# Nanobody recognition of a helical surface on an epsilon/PezA domain

A helical surface that mixes aromatic, aliphatic and charged side chains poses a double problem: a binder must cover the nonpolar patches while leaving polar groups with partners or access to water. The surface here belongs to an antitoxin epsilon/PezA domain-containing protein from Selenomonadaceae, and the binder is a nanobody. Every complex is a computer model, and every binding outcome is predicted rather than measured.

Target sequence: MRTKGGDTMTLEYNVTIHLEVLREGFAELLSDIRRFKDFVGVAAMDQRHPLAIFEKQVIGLYHGILGSGYNTMADVQELKGQLIFARAYIREMETEYAGELQRTGA

Starting nanobody: EVQLQASGGGLVQPGGSLRLSCAASGILFMMSTMSWYRQAPGKQREVVATIDVQDDTNYQDSVEGRFTISRDMAKNTVYLQMNSLKPEDTAVYFCNAERGGFKRRDYWGQGTQVTVSS

Structure prediction before any mutation:
């Protein structure tokens, strides 16, 4: 940091903006997981179901963002990667579930 | 593309220690059960240690108390701390990721050689 000025505040502000966007992305993902769990019919007490485990893990990341557990651009890049892969994971689960219904004759 | 990169092997004397690392990319690490396997010359590959998505661990009887599996979610890396090494621990060690879901999917890394010799 060279001065008291905008470079330091701009970097911190940029991290904050990225984390807010990621928080919203994970919140949307969490909503998608819950809708898919309801569609599949996952029992509320079935904590070993893959979708229930996935929900729990995403809740952990979401709370980490709210609790300031992430505060660097490196953290932002890691969270971006995890969000990309998590979105891909839920689409893979939807495809696999559709294939499972076909095999069972539903 | 899924990639698992194992490292940290080497030559060590009996009683020594090594720490293996396996860096994962291209998978959802939080939904993967991570395992270390080993294969000695002329033998079948066998599971050594496993850590699941809830951080529950399991060990082969012959290594329990000497080996510790752990992971760092921020680095997408799983570790195997190997203490009190014996000649019979000599093998190529492989990391494996089993992705959870409606279909099981397995991914394997290339091995890293561990040699325990006086």

Numbering runs sequentially along each chain, without an antibody scheme. Substitutions are always in the binder, and each design is built on and compared with the incumbent, the best so far.

## The CDR3 tip and neighbouring loops

The first design combines Gly101→Val and Phe102→Asn. The glycine grazes target Pro50, Tyr89, Met93 and Glu96, while the phenylalanine nests among target Phe36, Val40, His49, Met93, Glu96 and Tyr97. Predicted affinity is much lower, and the start remains the incumbent. No reliable complex emerges. A small amide probably cannot fill this largely nonpolar pocket, though valine may also strain the loop.

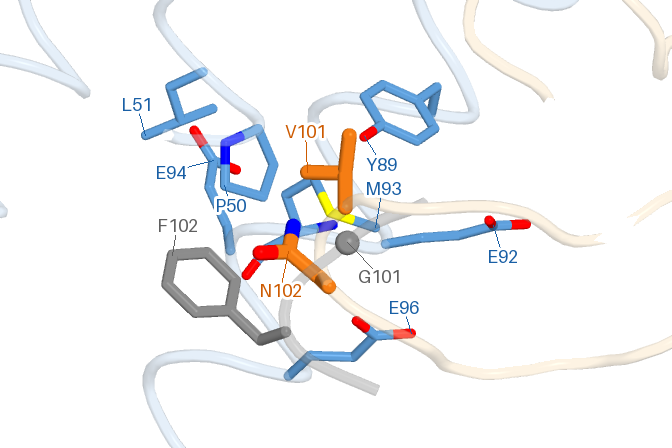
Gly101→Val and Phe102→Asn overlaid on the earlier pose, with old side chains gray, new ones orange and target residues, including Pro50, Met93 and Glu96, blue. The close-ups each come from a single predicted structure, whose polar contacts are dashed; only those that persist from model to model count as bonds in the text.

Next, Gly101→Trp accompanies Met31→Ile, which replaces a CDR1 side chain lying against target Pro50, Ile53, Phe54 and Tyr89. The result is a far lower predicted affinity. The binder's placement is uncertain; the indole may be too bulky, or branched isoleucine may lack methionine's reach.

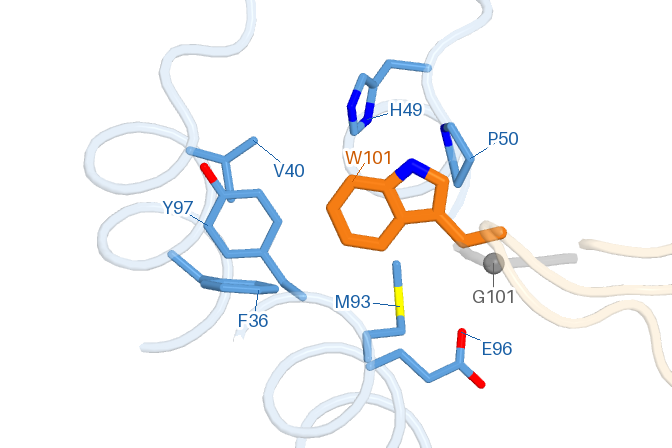
Gly101→Trp near target His49, Pro50 and Met93.

Gly101→Met is paired with Val53→His in CDR2, where valine touches target Ile53 and its backbone hydrogen-bonds to target Gln57. Predicted affinity again falls sharply. There is no dependable pose, but the recurring loss of glycine suggests that position 101 needs a compact or flexible backbone residue.

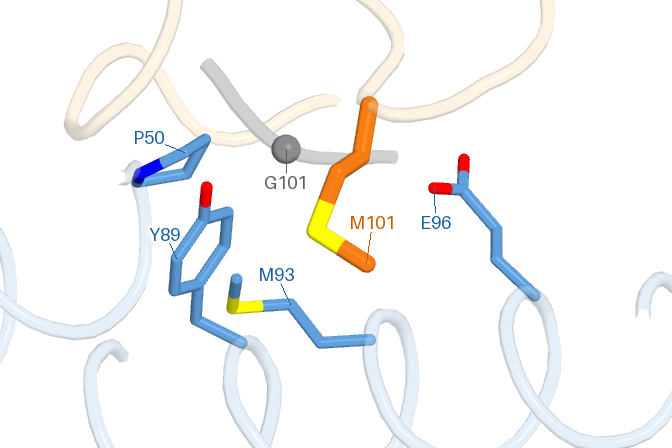
Gly101→Met beside target Pro50, Tyr89, Met93 and Glu96.

Arg99→Leu and Lys103→Tyr alter the tip's flanks. The arginine rests on target Tyr89 and forms salt bridges with target Glu92 and Glu96; the lysine lies against that Glu96 and bonds to it through the backbone. Predicted affinity is much lower. The complex is poorly defined, plausibly because the arginine's salt bridges are gone, although tyrosine may contribute.

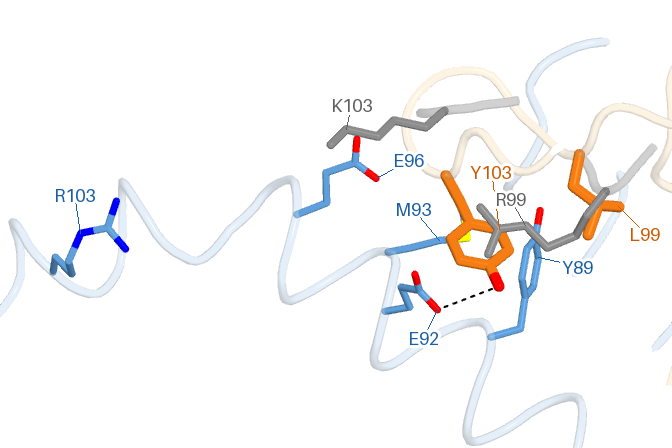
Arg99→Leu and Lys103→Tyr near target Tyr89, Glu92 and Glu96.

Ile27→Glu, Met31→Val and Val53→Asn change a residue that brushes target Phe85, together with both residues that touch target Ile53. A large drop in predicted affinity follows. No convincing arrangement is found, perhaps because shorter or more polar side chains cover this hydrophobic face poorly.

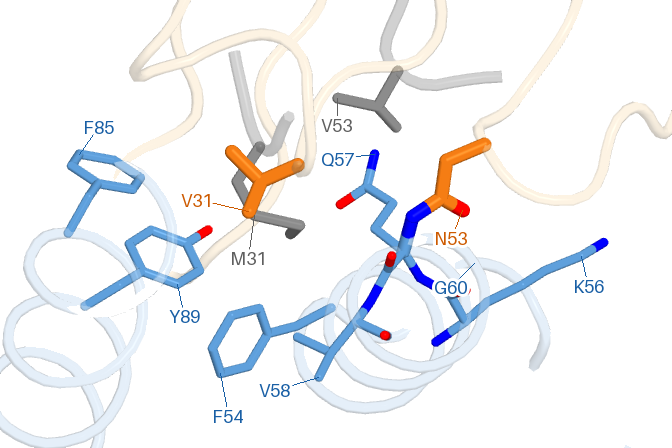
Met31→Val and Val53→Asn near target Phe54, Gln57 and Tyr89.

## CDR3 along the target's acidic helix

Gly100→Arg and Gly101→Lys replace consecutive glycines, the first of which makes a backbone hydrogen bond to target Tyr89. Predicted affinity is far lower. The model cannot settle on a pose; long cations may crowd the turn despite the glutamates nearby.

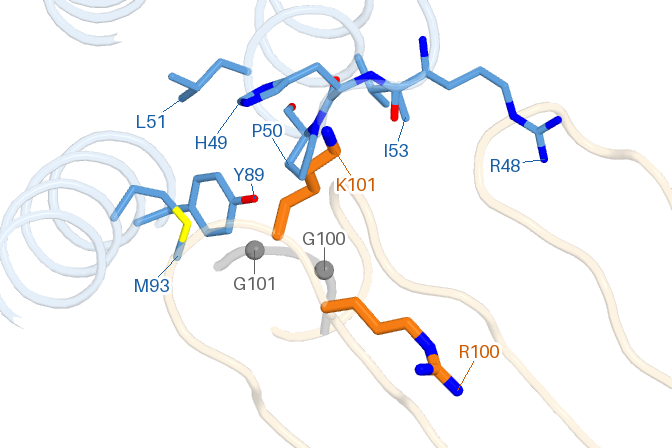
Gly100→Arg and Gly101→Lys overlaid on the earlier pose, near target His49, Pro50 and Tyr89.

Phe102→Met and Lys103→Thr replace the pocket-filling ring and its neighbour on target Glu96. Predicted affinity is lower. Both new residues make only glancing contact and lose their backbone bonds to that glutamate. The binder shifts, gaining backbone bonds from CDR1 to target Gln82 but losing the one from its Met30 to target Gln57. Flexible methionine appears to be a poor stand-in for a flat ring.

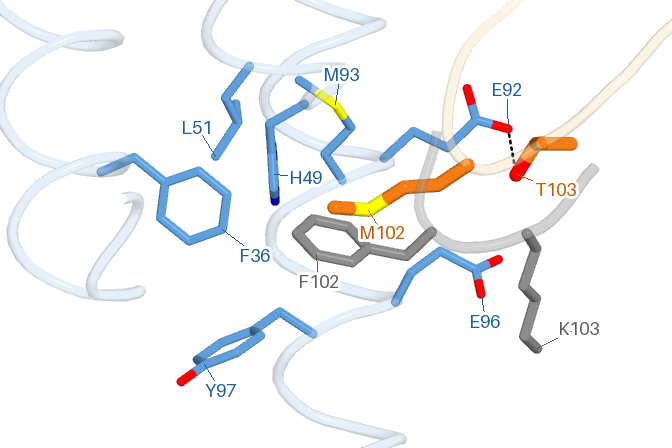
Phe102→Met and Lys103→Thr near target Phe36, His49, Met93 and Glu96.

Val53→Ile enlarges the residue beside target Ile53 and Gln57, while Arg105→Asn replaces a salt-bridge partner of target Glu96. This design has lower predicted affinity. The isoleucine reaches target Pro50, but the backbone bonds from binder positions 30 and 53 to target Gln57 disappear, and asparagine only skims the glutamate. The added packing seemingly cannot repay the polar losses.

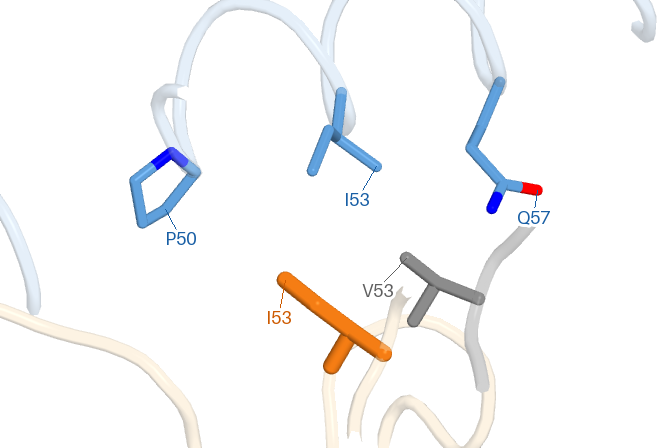
Val53→Ile with target Pro50, Ile53 and Gln57.

Gly101→Ile, at the lightly contacting turn, comes with Arg105→Lys, which retains the charge facing target Glu96. Predicted affinity drops steeply. No trustworthy pose results, and since the lysine is conservative, suspicion falls mainly on losing glycine.

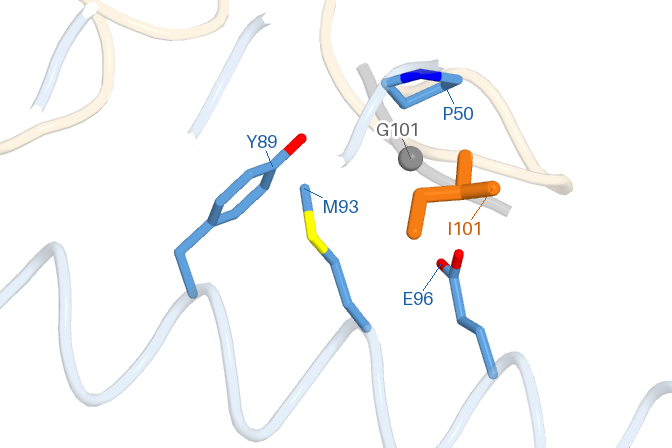
Gly101→Ile among target Pro50, Tyr89, Met93 and Glu96.

## The aromatic face and the CDR3 flanks

Leu28→Val shortens a side chain nestled against target Phe54, Phe85, Ala86 and Tyr89, and Gly100→Asp adds charge where the backbone bonds to that tyrosine. Predicted affinity is lower. In a shifted pose, valine touches only target Gln82 and Phe85, with binder Met30 moving onto Phe85 and Ala86. Aspartate keeps the backbone bond, but binder Arg99 loses target Tyr89 and Glu92. Valine may underfill its site, and aspartate may distract the adjacent arginine.

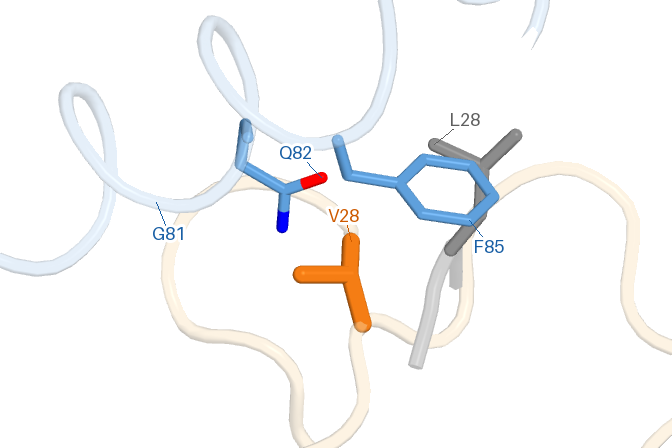
Leu28→Val near target Gln82 and Phe85, with the old binder overlaid on the new pose.

Phe102→Leu and Lys103→Arg keep the hydrophobic character of the pocket residue and the charge beside target Glu96. Predicted affinity is much lower. The binding mode becomes uncertain, suggesting that the pocket needs aromatic shape as well as hydrophobicity, though arginine's effect cannot be separated.

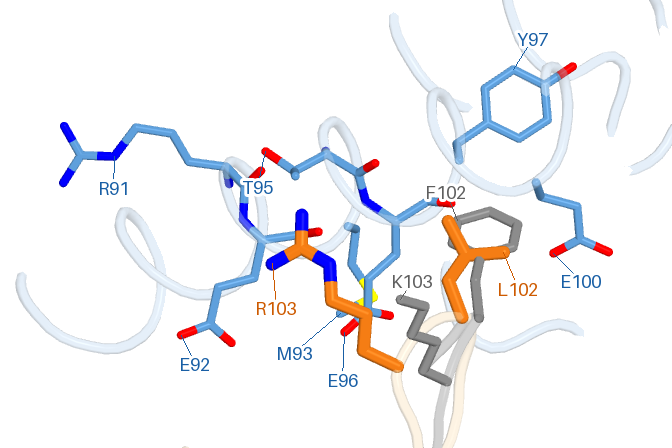
Phe102→Leu and Lys103→Arg overlaid on the earlier pose, near target Met93, Glu96 and Tyr97.

Gly100→Val and Lys103→Ile put branched hydrocarbons at positions whose backbones bond to target Tyr89 and Glu96, respectively. Predicted affinity is higher, making this the new incumbent. Both bonds persist, valine adds contact with target Pro50, and isoleucine lies against the glutamate, although binder Met30 loses its bond to target Gln57. The gain may come from extra nonpolar burial, and position 103 apparently needs no charge.

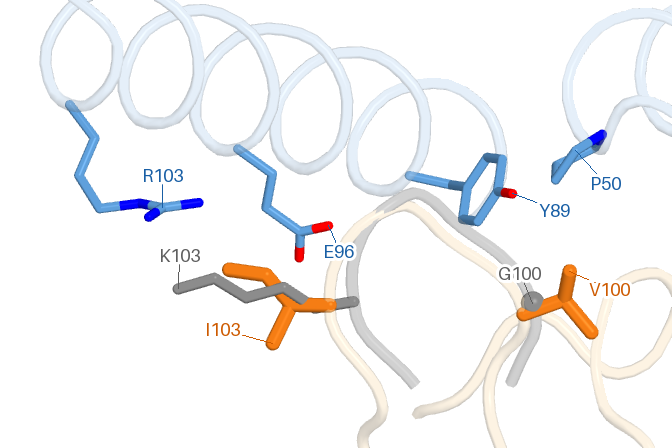
Gly100→Val and Lys103→Ile with target Pro50, Tyr89 and Glu96.

Gly26→Arg changes a residue at the edge of target Phe85, while Ile103→Val and Arg105→Ala trim side chains that meet target Glu96. Predicted affinity falls far below the incumbent's. The pose is unresolved; weakened packing and a missing salt bridge are plausible causes, as is the new bulk in CDR1.

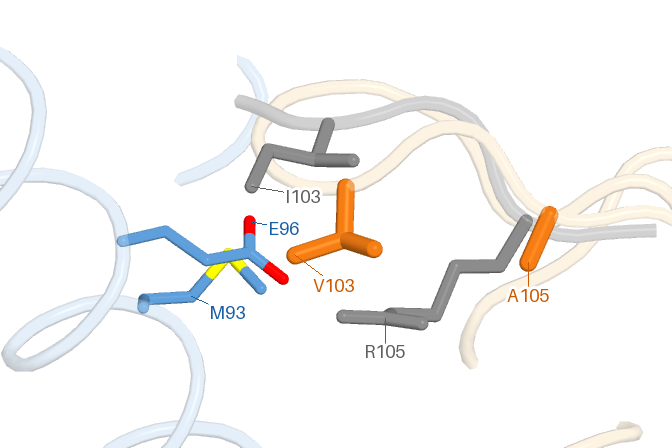
Ile103→Val and Arg105→Ala overlaid on the earlier pose, near target Met93 and Glu96.

Leu28→Trp enlarges the residue facing target Phe54, Phe85, Ala86 and Tyr89, and Arg105→Lys revisits the salt bridge to target Glu96. Predicted affinity rises, and both substitutions enter the incumbent. Tryptophan keeps leucine's partners and adds a hydrogen bond to target Gln82, while lysine pairs with target Glu92. Binder Met30 regains its bond to target Gln57 and binder Phe102 reaches target Leu51, though the binder's Met31 and Arg99 each give up some packing. The indole probably suits an aromatic patch with a polar rim. Lysine's acceptance also points to Gly101→Ile as the earlier liability.

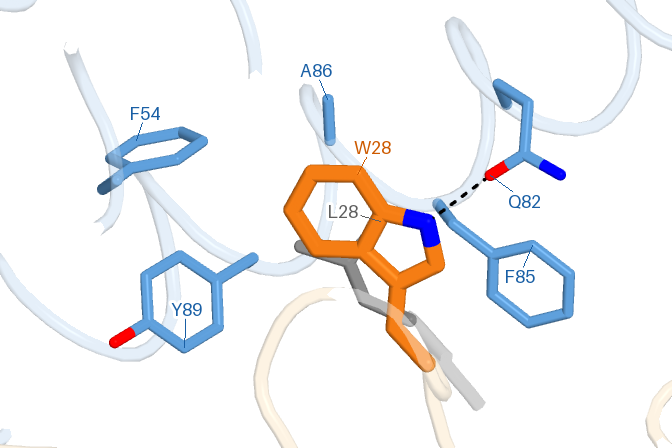
Leu28→Trp against target Phe54, Gln82, Phe85 and Tyr89.

## CDR1 and the CDR2 edge

Met31→Trp and Arg99→Trp replace the methionine against target Ile53, Phe54 and Tyr89 and the arginine bridging target Glu92 and Glu96. Predicted affinity is much lower. No credible complex forms in the model. Rigid indoles may not fit here, and neither can supply the lost charge.

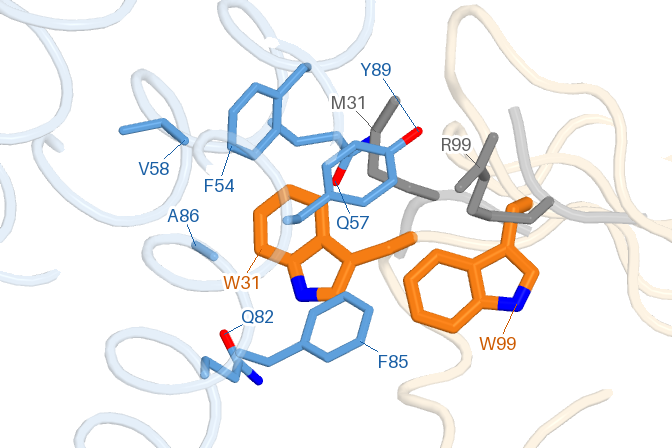
Met31→Trp and Arg99→Trp, with target Phe54, Phe85 and Tyr89.

Ile27→Leu, Trp28→Tyr and Gly101→Leu alter the light contact with target Phe85, the indole on the aromatic patch and the turn near target Met93. The design is far lower in predicted affinity. Tyrosine sits by target Gly81, Gln82 and Phe85, away from Phe54 and Tyr89, and neither leucine makes firm contact. Binder Arg99 loses target Glu96, and binder Met30 its bond to target Gln57. Despite a few new contacts elsewhere, the smaller ring or the altered turn seems to unseat the loops.

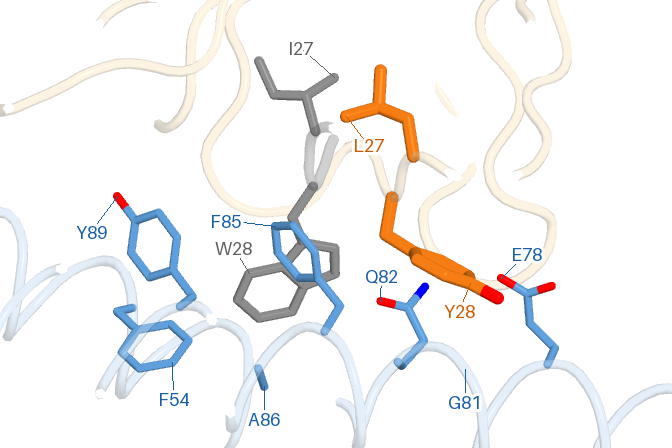
Ile27→Leu and Trp28→Tyr near target Phe54, Gln82 and Phe85.

Ser32→Thr, Gln54→Glu and Asp55→Gly lie at the periphery, where only the glutamine makes even slight contact, with target Lys56. Predicted affinity is higher, and the design becomes the incumbent. The glutamate forms a salt bridge with that lysine, while binder Arg99 loses packing against target Glu92 but stays ion-paired. The new bridge is the likeliest benefit; the threonine and glycine make no lasting contact, so contacts reveal nothing of their share.

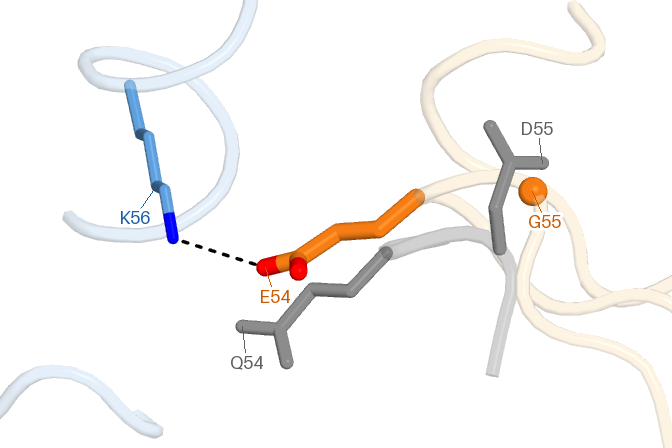
Gln54→Glu and Asp55→Gly beside target Lys56.

## What the target asks of a binder

This last incumbent is the best design overall, with a confidently modelled interface and far higher predicted affinity than the start. It carries Leu28→Trp, Ser32→Thr, Gln54→Glu, Asp55→Gly, Gly100→Val, Lys103→Ile and Arg105→Lys.

Final nanobody: EVQLQASGGGLVQPGGSLRLSCAASGIWFMMTTMSWYRQAPGKQREVVATIDVEGDTNYQDSVEGRFTISRDMAKNTVYLQMNSLKPEDTAVYFCNAERVGFIRKDYWGQGTQVTVSS

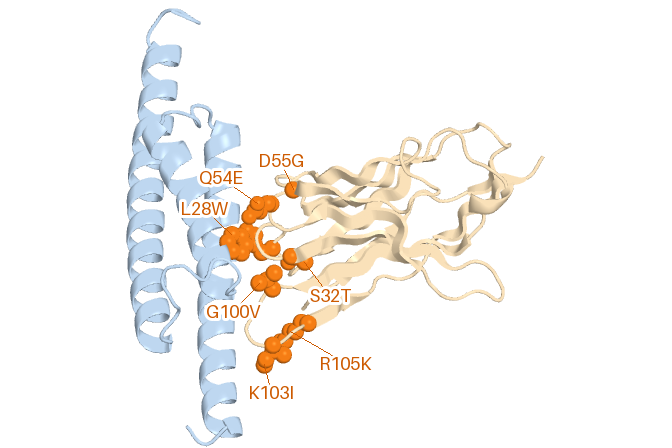
The final complex, with the target pale blue, the binder pale orange and side chains that differ from the start as orange spheres.

The predictions favor two aromatic anchors on the binder: Trp28 on the patch around target Phe54, Phe85 and Tyr89, and Phe102 in the pocket lined by target Phe36, Met93 and Tyr97. Around them they favor flexible Met31, aliphatic Val100 and Ile103, and the backbone bonds from Met30 and Val53 to target Gln57. Charges do best opposite complementary ones, with binder Arg99 and Lys105 facing target Glu92 and Glu96 (the lysine pairs with Glu96 in the final model), and binder Glu54 facing target Lys56.

The predictions disfavor shrinking either anchor, replacing Met31 or Val53, charging position 100, and neutralizing position 99 or 105. Every design that replaces binder Gly101 has much lower predicted affinity. Because substitutions always come in groups, these preferences remain inferences about individual positions.